Side-chain substitutions in a nanobody against a pufferfish pyrin domain protein

The surface this nanobody covers runs from the target's N-terminal tail along its first helix and across to a helix and loop later in the chain, mixing small hydrophobic patches with polar amide side chains. The target is a pyrin domain-containing protein from Takifugu rubripes. Computation supplies both the structures and the verdict on whether each change strengthens, weakens or maintains binding; nothing here is measured.

Target sequence: ASPTPPDILLNVLEHLTEDEFDKFKFYLKDPAGMGGFNPINEGQIDKKKRTVIVDLMVKAYKDQGAVEVTQKILEKIPRNDILQNLSAVSSDPEGQFLF

Starting nanobody: QVQLQESGGGLVQAGGSLRLSCAASGRTGSLKAMGWFRQAPGKEREFVAAVILGLGLTYNADSVKGRFTISRDNAKNTVSLQMNSLKPEDTAVYYCAASEEWDFEESAIAYWGQGTQVTVSS

Modelled complex:
């Protein structure tokens, strides 16, 4: 099936190590400087699985906002390699290896 | 306004390879995803592959996983689909598609190319 916003978000979170996912949740509780997005309550986030966090983000920010928040947090962790587009026209899909 | 132009279609023997290209022109800065759908005669148009432009993520339909590779040329607004190990079942019109949303479901597609025929003979 073609990718939808929840699929995209879950894919991103599944590429994070447990330590990076903890950082993701940390920034999600306090996304200061993230273009006016309100933080998600700490009680809703703590100890939650990646799938639950995707659901929370979509509910709080809607589909497009959730992706935007995710991009901002990836800069802070950092995981800028996930933010980069595939650049090479080759048999090796660089984007997949940069995760 | 964005225009999409496919190239690279044609006739190929089963087991062969083809590379499709899609050039995007116009106001392409609004695009968030690009990729490919295909439609075989008498069937619904189906998703093939996509790249999420701001996140570097790629997706393939299960039917082409391991055989097709989508890629993007950063220097040009071009997305390519390398199709290896082609089967007669891959015969279809292949459409380049682009979305202005972080969503590549068919209903989210804002721009379609005219399509390029790929025919795989046994």
């Amino acid at each position: 099936a073609s990718p939808t916003p929840p699929d995209i978000l879950l894919n991103v979170l599944e590429h994070l190590t447990e330590d990076e996912f903890d950082k993701f949740k940390f920034y999600l509780k306090d996304p200061a400087g993230m273009g006016g997005f309100n933080p998600i309550n700490e009680g809703q986030i703590d100890k939650k699985k990646r799938t639950v966090i995707v659901d929370l983000m979509v509910k709080a920010y809607k589909d497009q906002g959730a992706v935007e928040v995710t991009q901002k947090i990836l800069e802070k962790i950092p995981r800028n390699d996930i933010l980069q587009n595939l650049s090479a026209v080759s048999s090796d899909p660089e984007g997949q290896f940069l995760f | 306004q964005v225009q999409l132009q496919e190239s690279g279609g044609g006739l190929v023997q089963a087991g062969g390879s083809l590379r499709l290209s899609c050039a995007a022109s116009g106001r392409t800065g609004s695009l968030k995803a690009m990729g490919w759908f295909r439609q075989a005669p008498g069937k619904e148009r189906e998703f093939v592959a996509a790249v999420i432009l701001g996140l570097g993520l790629t997706y393939n339909a299960d039917s082409v996983k391991g055989r097709f590779t989508i890629s993007r040329d950063n220097a040009k607004n071009t997305v390519s689909l390398q199709m290896n190990s082609l089967k007669p079942e891959d015969t279809a019109v292949y459409y380049c598609a682009a979305s202005e949303e972080w969503d590549f479901e068919e209903s989210a597609i804002a721009y379609w190319g005219q399509g390029t025929q790929v025919t795989v003979s046994s």

Numbering is sequential along each chain and follows no antibody scheme. At the start, the binder's framework F47, CDR2 A50 and Y59, and CDR3 F104 gather around target P3. CDR2 also reaches target I8, N11 and N85, while CDR3 meets target S2, T4, P5, Q64, V67 and Q71. Each variant is compared with its parent, the best design up to that point.

W102V, in CDR3, is predicted to be severely damaging. The tryptophan lies against target Q64, V67 and Q71 and hydrogen-bonds to Q64 through its backbone. With valine, no reliable bound arrangement emerges, so the new contacts are unknown. A short branched side chain probably cannot cover the surface that the broad ring does.

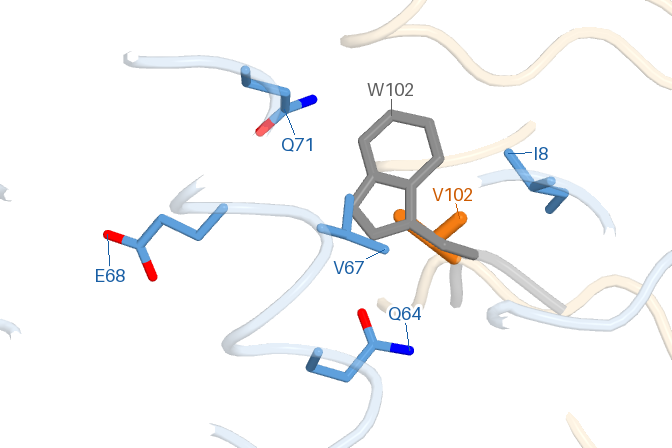
W102V beside target Q64, V67 and Q71, with the old side chain gray, the new one orange and target residues blue. In every panel, a dashed line is a polar contact in that particular model; the discussion ignores those that don't recur across predictions.

L53N, in CDR2, leaves predicted affinity about level. The leucine's backbone hydrogen bond to target N85 gives way to asparagine resting on target F99, and the binder repositions. One contact may simply offset the other. The parent keeps leucine.

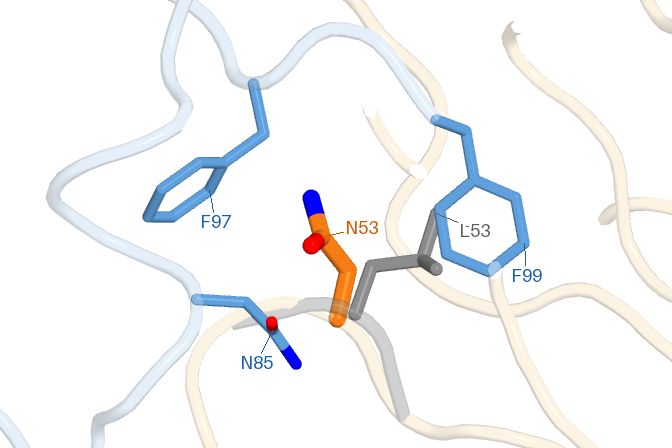
L53N near target N85 and F99, with the old binder superimposed on the new pose.

The CDR3 substitution E101M is predicted to be tolerated, with no real gain. Glutamate and methionine both lie against target Q64, suggesting that this contact does not need a negative charge. The parent is unchanged.

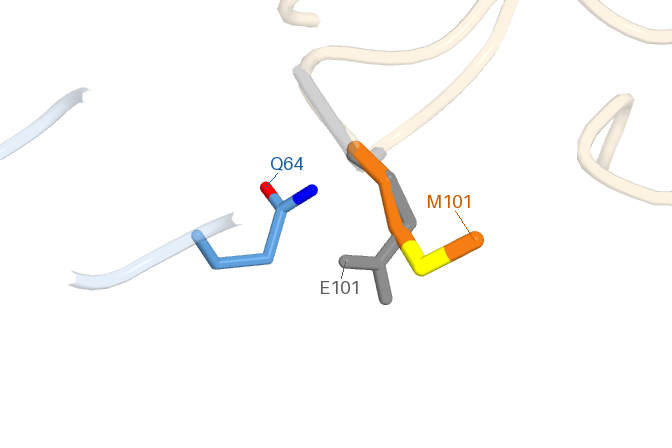
E101M next to target Q64.

With D103Q, also in CDR3, predicted affinity holds steady. Glutamine sits on target P5 as aspartate does. The binder settles differently, its L57 picking up target I8 as its Y59 lets go of it. Either polar side chain appears adequate here, and aspartate stays.

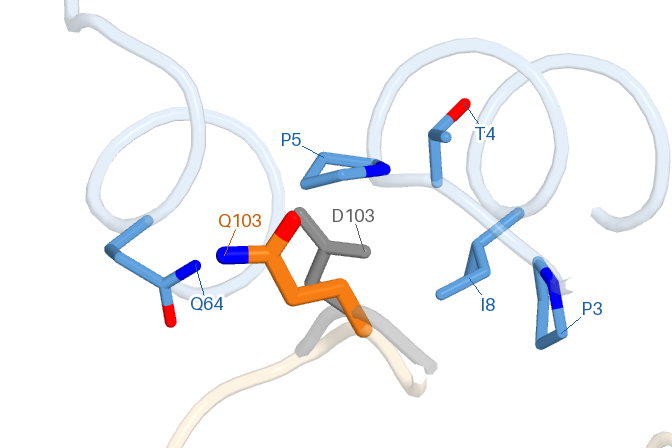
D103Q with target P3, T4, P5 and I8.

D103P makes predicted affinity fall sharply. Aspartate's contact with target P5 has no counterpart to inspect, because the variant cannot be placed with confidence. Proline restricts the backbone and lacks an amide hydrogen, which could distort a stretch where both neighbors, binder W102 and F104, use their backbones to hydrogen-bond to the target.

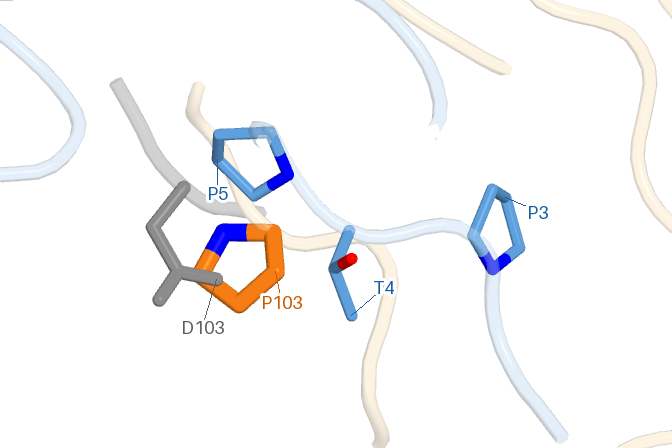
D103P alongside target P3, T4 and P5.

T58I, in CDR2, is predicted to be neutral. Threonine has no consistent contact with the target, and isoleucine only grazes target L98 in a shifted pose. So little of the added hydrophobic surface meets the target that a benefit seems unlikely, and the substitution is not kept.

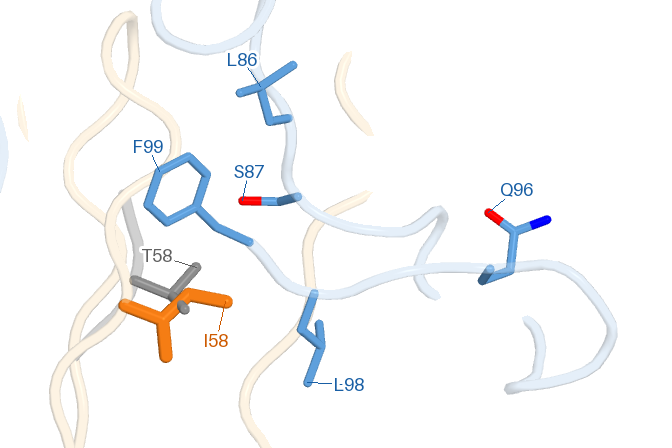
T58I in the vicinity of target L98 and F99.

For W102H, the prediction is a large loss of affinity. Tryptophan's contacts with target Q64, V67 and Q71 are replaced by no dependable binding mode. Histidine is aromatic, but its ring is smaller and more polar, so aromaticity alone appears insufficient beside a greasy residue like V67.

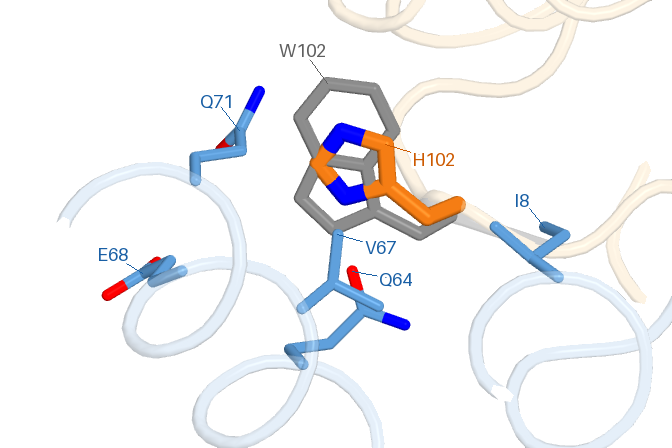
W102H near target Q64, V67 and Q71, with the variant superimposed on the earlier design's pose.

T58V is predicted to be tolerated without helping. Valine swaps threonine's hydroxyl for a methyl group, and neither residue engages the target consistently. Together with the isoleucine result, this suggests a peripheral position. Threonine remains.

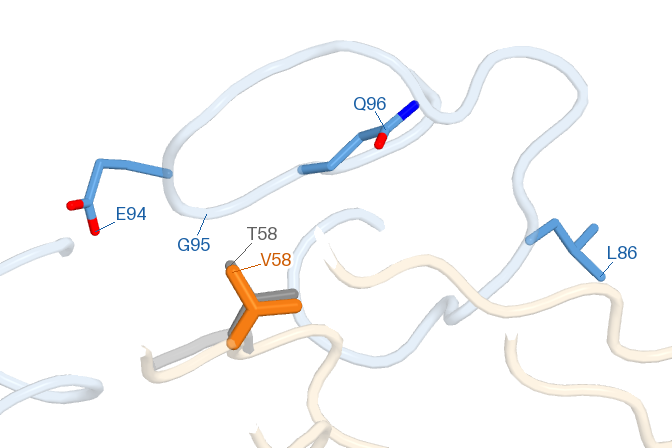
T58V with target L86, E94, G95 and Q96.

The CDR3 pair W102H/E106P is predicted to be heavily damaging. In the parent, W102 covers target Q64, V67 and Q71, while E106 has no stable contact. The variant yields no trustworthy complex. Histidine alone already has this effect, so all we learn about the proline is that it fails to rescue it.

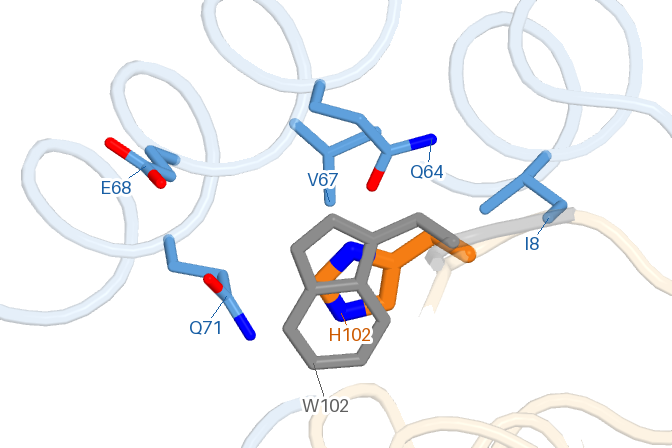
The W102H substitution of W102H/E106P, near target Q64, V67 and Q71.

Predicted affinity rises with W102F, which becomes the new parent. Phenylalanine preserves the backbone hydrogen bond to target Q64 and the packing against Q64 and V67, but gives up Q71 as the binder shifts. The contacts alone do not explain the gain. One reading is that a six-membered ring supplies the flat, nonpolar face that valine and histidine lack, while fitting more easily than tryptophan.

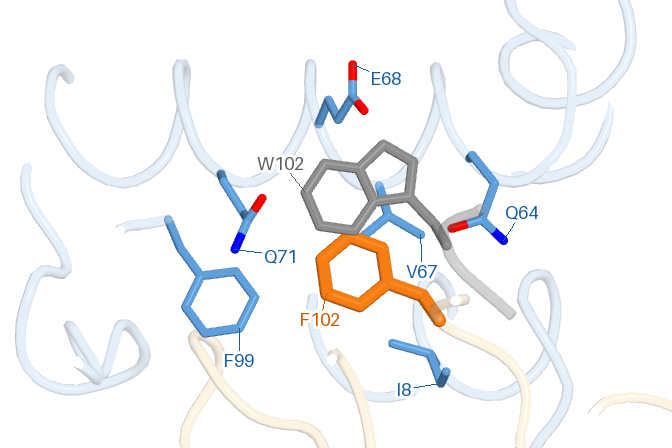
W102F among target I8, Q64, V67 and Q71.

E101L is predicted to be advantageous and is carried forward alongside F102. Leucine lies on target Q64 just as glutamate does, and elsewhere the binder's framework R72 loses touch with target L86, so no added contact accounts for the result. Since methionine was neutral on the earlier parent, removing the charge may not be the whole story. Leucine's compact, branched shape could sit better along the glutamine side chain.

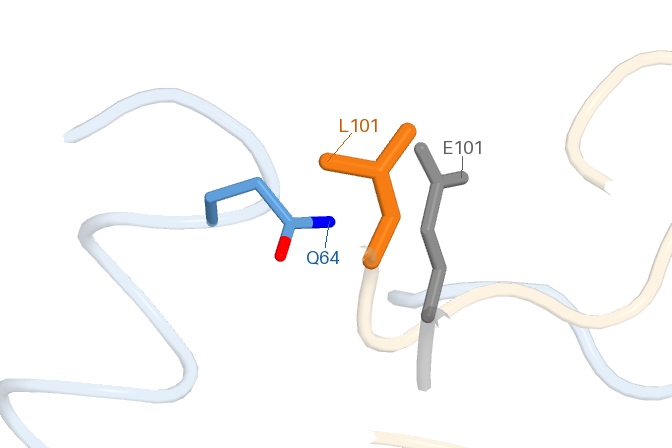
E101L against target Q64.

F102Y brings no appreciable change in predicted affinity. Tyrosine retains phenylalanine's contacts with target Q64 and V67 and adds a hydrogen bond to target Q71. A new hydrogen bond need not be a net gain, because both partners must give up water to form it, and that may be the case here. Phenylalanine stays in the parent.

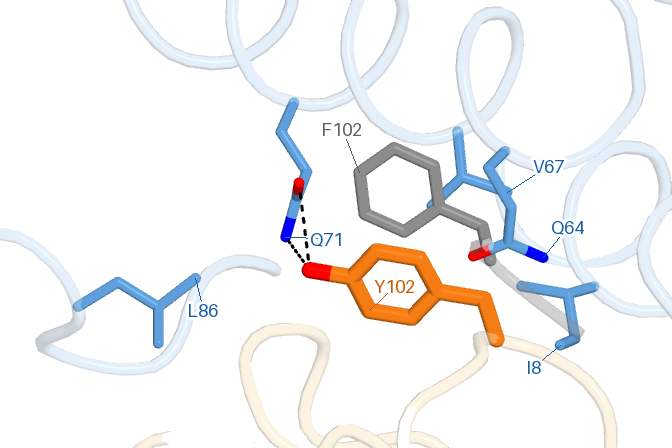
F102Y with target Q64, V67 and Q71.

G56R/E105Q, spanning CDR2 and CDR3, raises predicted affinity, and both substitutions enter the parent. Glycine only brushes target I82, whereas arginine forms a backbone-to-backbone hydrogen bond with it and lies against both I82 and target F99. Its long aliphatic stem is well suited to such hydrophobic neighbors. Glutamine keeps glutamate's contact with target T4, and the binder's framework N74 gains a hydrogen bond to target Q84. The visible changes center on position 56, but neither substitution is tested alone, so the credit belongs to the pair.

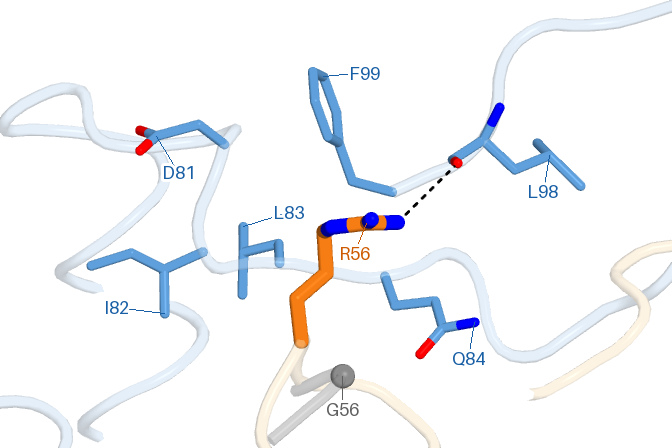
G56R near target I82, Q84 and F99, with the old binder superimposed on the new pose.

L55W, in CDR2, is predicted to be strongly damaging. Leucine nestles against target V12 and Q71; tryptophan keeps these and also reaches target I8, V67 and L83. But the binder moves, losing the hydrogen bonds from its G54 to target Q71 and from its Y59 to target N11, along with the packing of its R56 on target I82. The bulky ring seems to win its own contacts by displacing its neighbors, and leucine is retained.

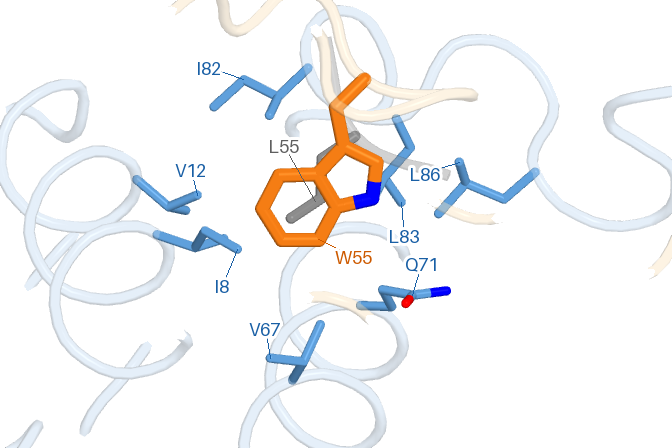
L55W surrounded by target I8, V12, V67, Q71 and L83.

Predicted affinity falls with G54N, next door in CDR2. The glycine's backbone hydrogen-bonds to target Q71 and to the backbone of target Q84. Asparagine keeps only the Q84 bond, the pose changes, and binder L55 comes away from target V12. Glycine probably permits a close approach or a backbone turn that a side chain hinders, so it stays.

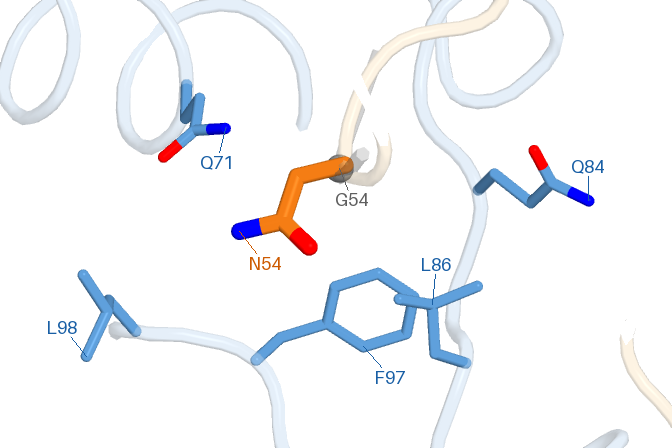
G54N with target Q71, Q84 and L86.

Y59D, in CDR2, is also predicted to be damaging and is dropped. Tyrosine spans target P3 and I8 and hydrogen-bonds to target N11; aspartate touches P3 and target F99 instead. The loop's other contacts rearrange: binder L57 trades target N11 for V12, which binder L55 releases, while binder R56 gains a backbone bond to target F97 and binder T58 meets target Q96. These additions apparently cannot replace a ring that combines hydrophobic coverage with a polar tip.

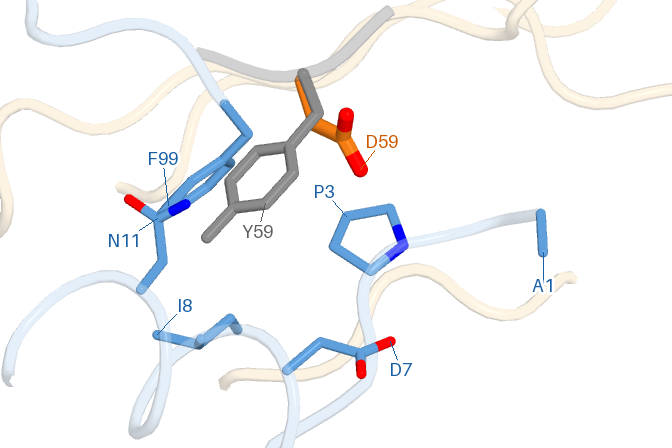
Y59D near target P3, I8, N11 and F99.

The CDR2 pair R56I/L57N lowers predicted affinity, leaving the parent in place. Isoleucine keeps arginine's backbone bond and packing with target I82 but no longer reaches target F99. Where leucine rests on target N11, asparagine hydrogen-bonds to it and to the backbone of target I8. The binder shifts, and the bonds from its Y59 to N11 and from its N74 to target Q84 disappear. The new polar contacts may merely displace existing ones, though the blame cannot be divided between the substitutions.

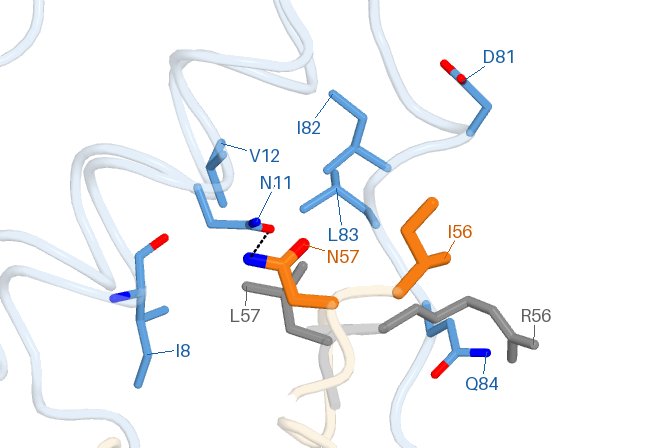
R56I/L57N with target I8, N11, I82 and Q84.

With K32L/G54I, in CDR1 and CDR2, predicted affinity drops steeply. Lysine only skims target Q64 and E68, and leucine settles on target Q71. Isoleucine loses glycine's bonds to target Q71 and Q84 and finds no lasting contact. In the altered pose, binder L55 and L57 reach target H15 and binder F102 reaches target I8, but binder A50 leaves target P3 and binder R56 leaves target I82. The G54N result makes the loss of glycine a plausible cause, although K32L is never isolated. Neither is kept.

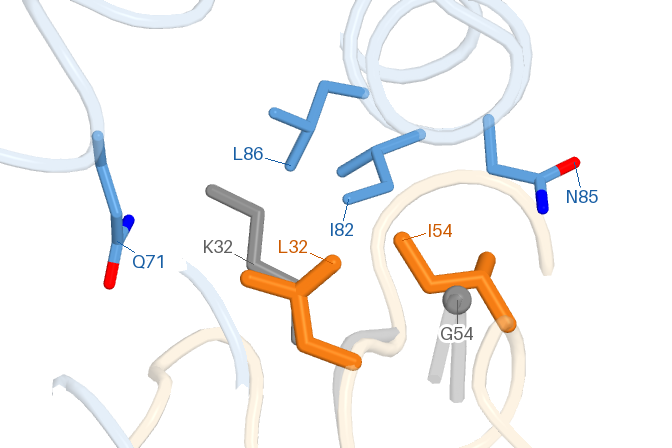
K32L/G54I near target Q71 and I82, with the old binder superimposed on the new pose.

The best design overall is G56R/E101L/W102F/E105Q. It is predicted to bind far better than the starting nanobody, with moderate confidence in the modelled interface.

Final nanobody: QVQLQESGGGLVQAGGSLRLSCAASGRTGSLKAMGWFRQAPGKEREFVAAVILGLRLTYNADSVKGRFTISRDNAKNTVSLQMNSLKPEDTAVYYCAASELFDFQESAIAYWGQGTQVTVSS

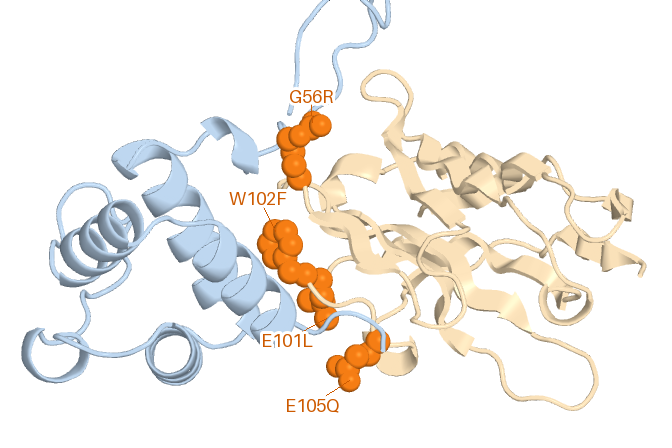
The whole final complex, with the target pale blue, the binder pale orange and the side chains that differ from the start as orange spheres.

For this target, the predictions favor a CDR3 with a six-membered aromatic ring at binder position 102 over target Q64 and V67, either phenylalanine or tyrosine, and leucine at 101 against Q64. Position 103 accepts aspartate or glutamine on target P5. Binder F47, A50 and F104 hold the target's N-terminal tail in the final model, though none is varied.

In CDR2, the predictions favor glycine at 54 for backbone bonds to target Q71 and Q84, a medium-sized hydrophobic side chain such as leucine at 55 against target V12, and tyrosine at 59 linking target P3, I8 and N11. Arginine at 56, reaching target I82 and F99, is supported together with glutamine at 105, and leucine remains the choice at 57. The substitutions tried at 53 and 58 make little difference.

The predictions argue against valine or histidine at 102, proline at 103, a side chain at 54, tryptophan at 55 and aspartate at 59. Above all, they discourage buying extra contacts for one CDR2 residue at the cost of the hydrogen bonds around it.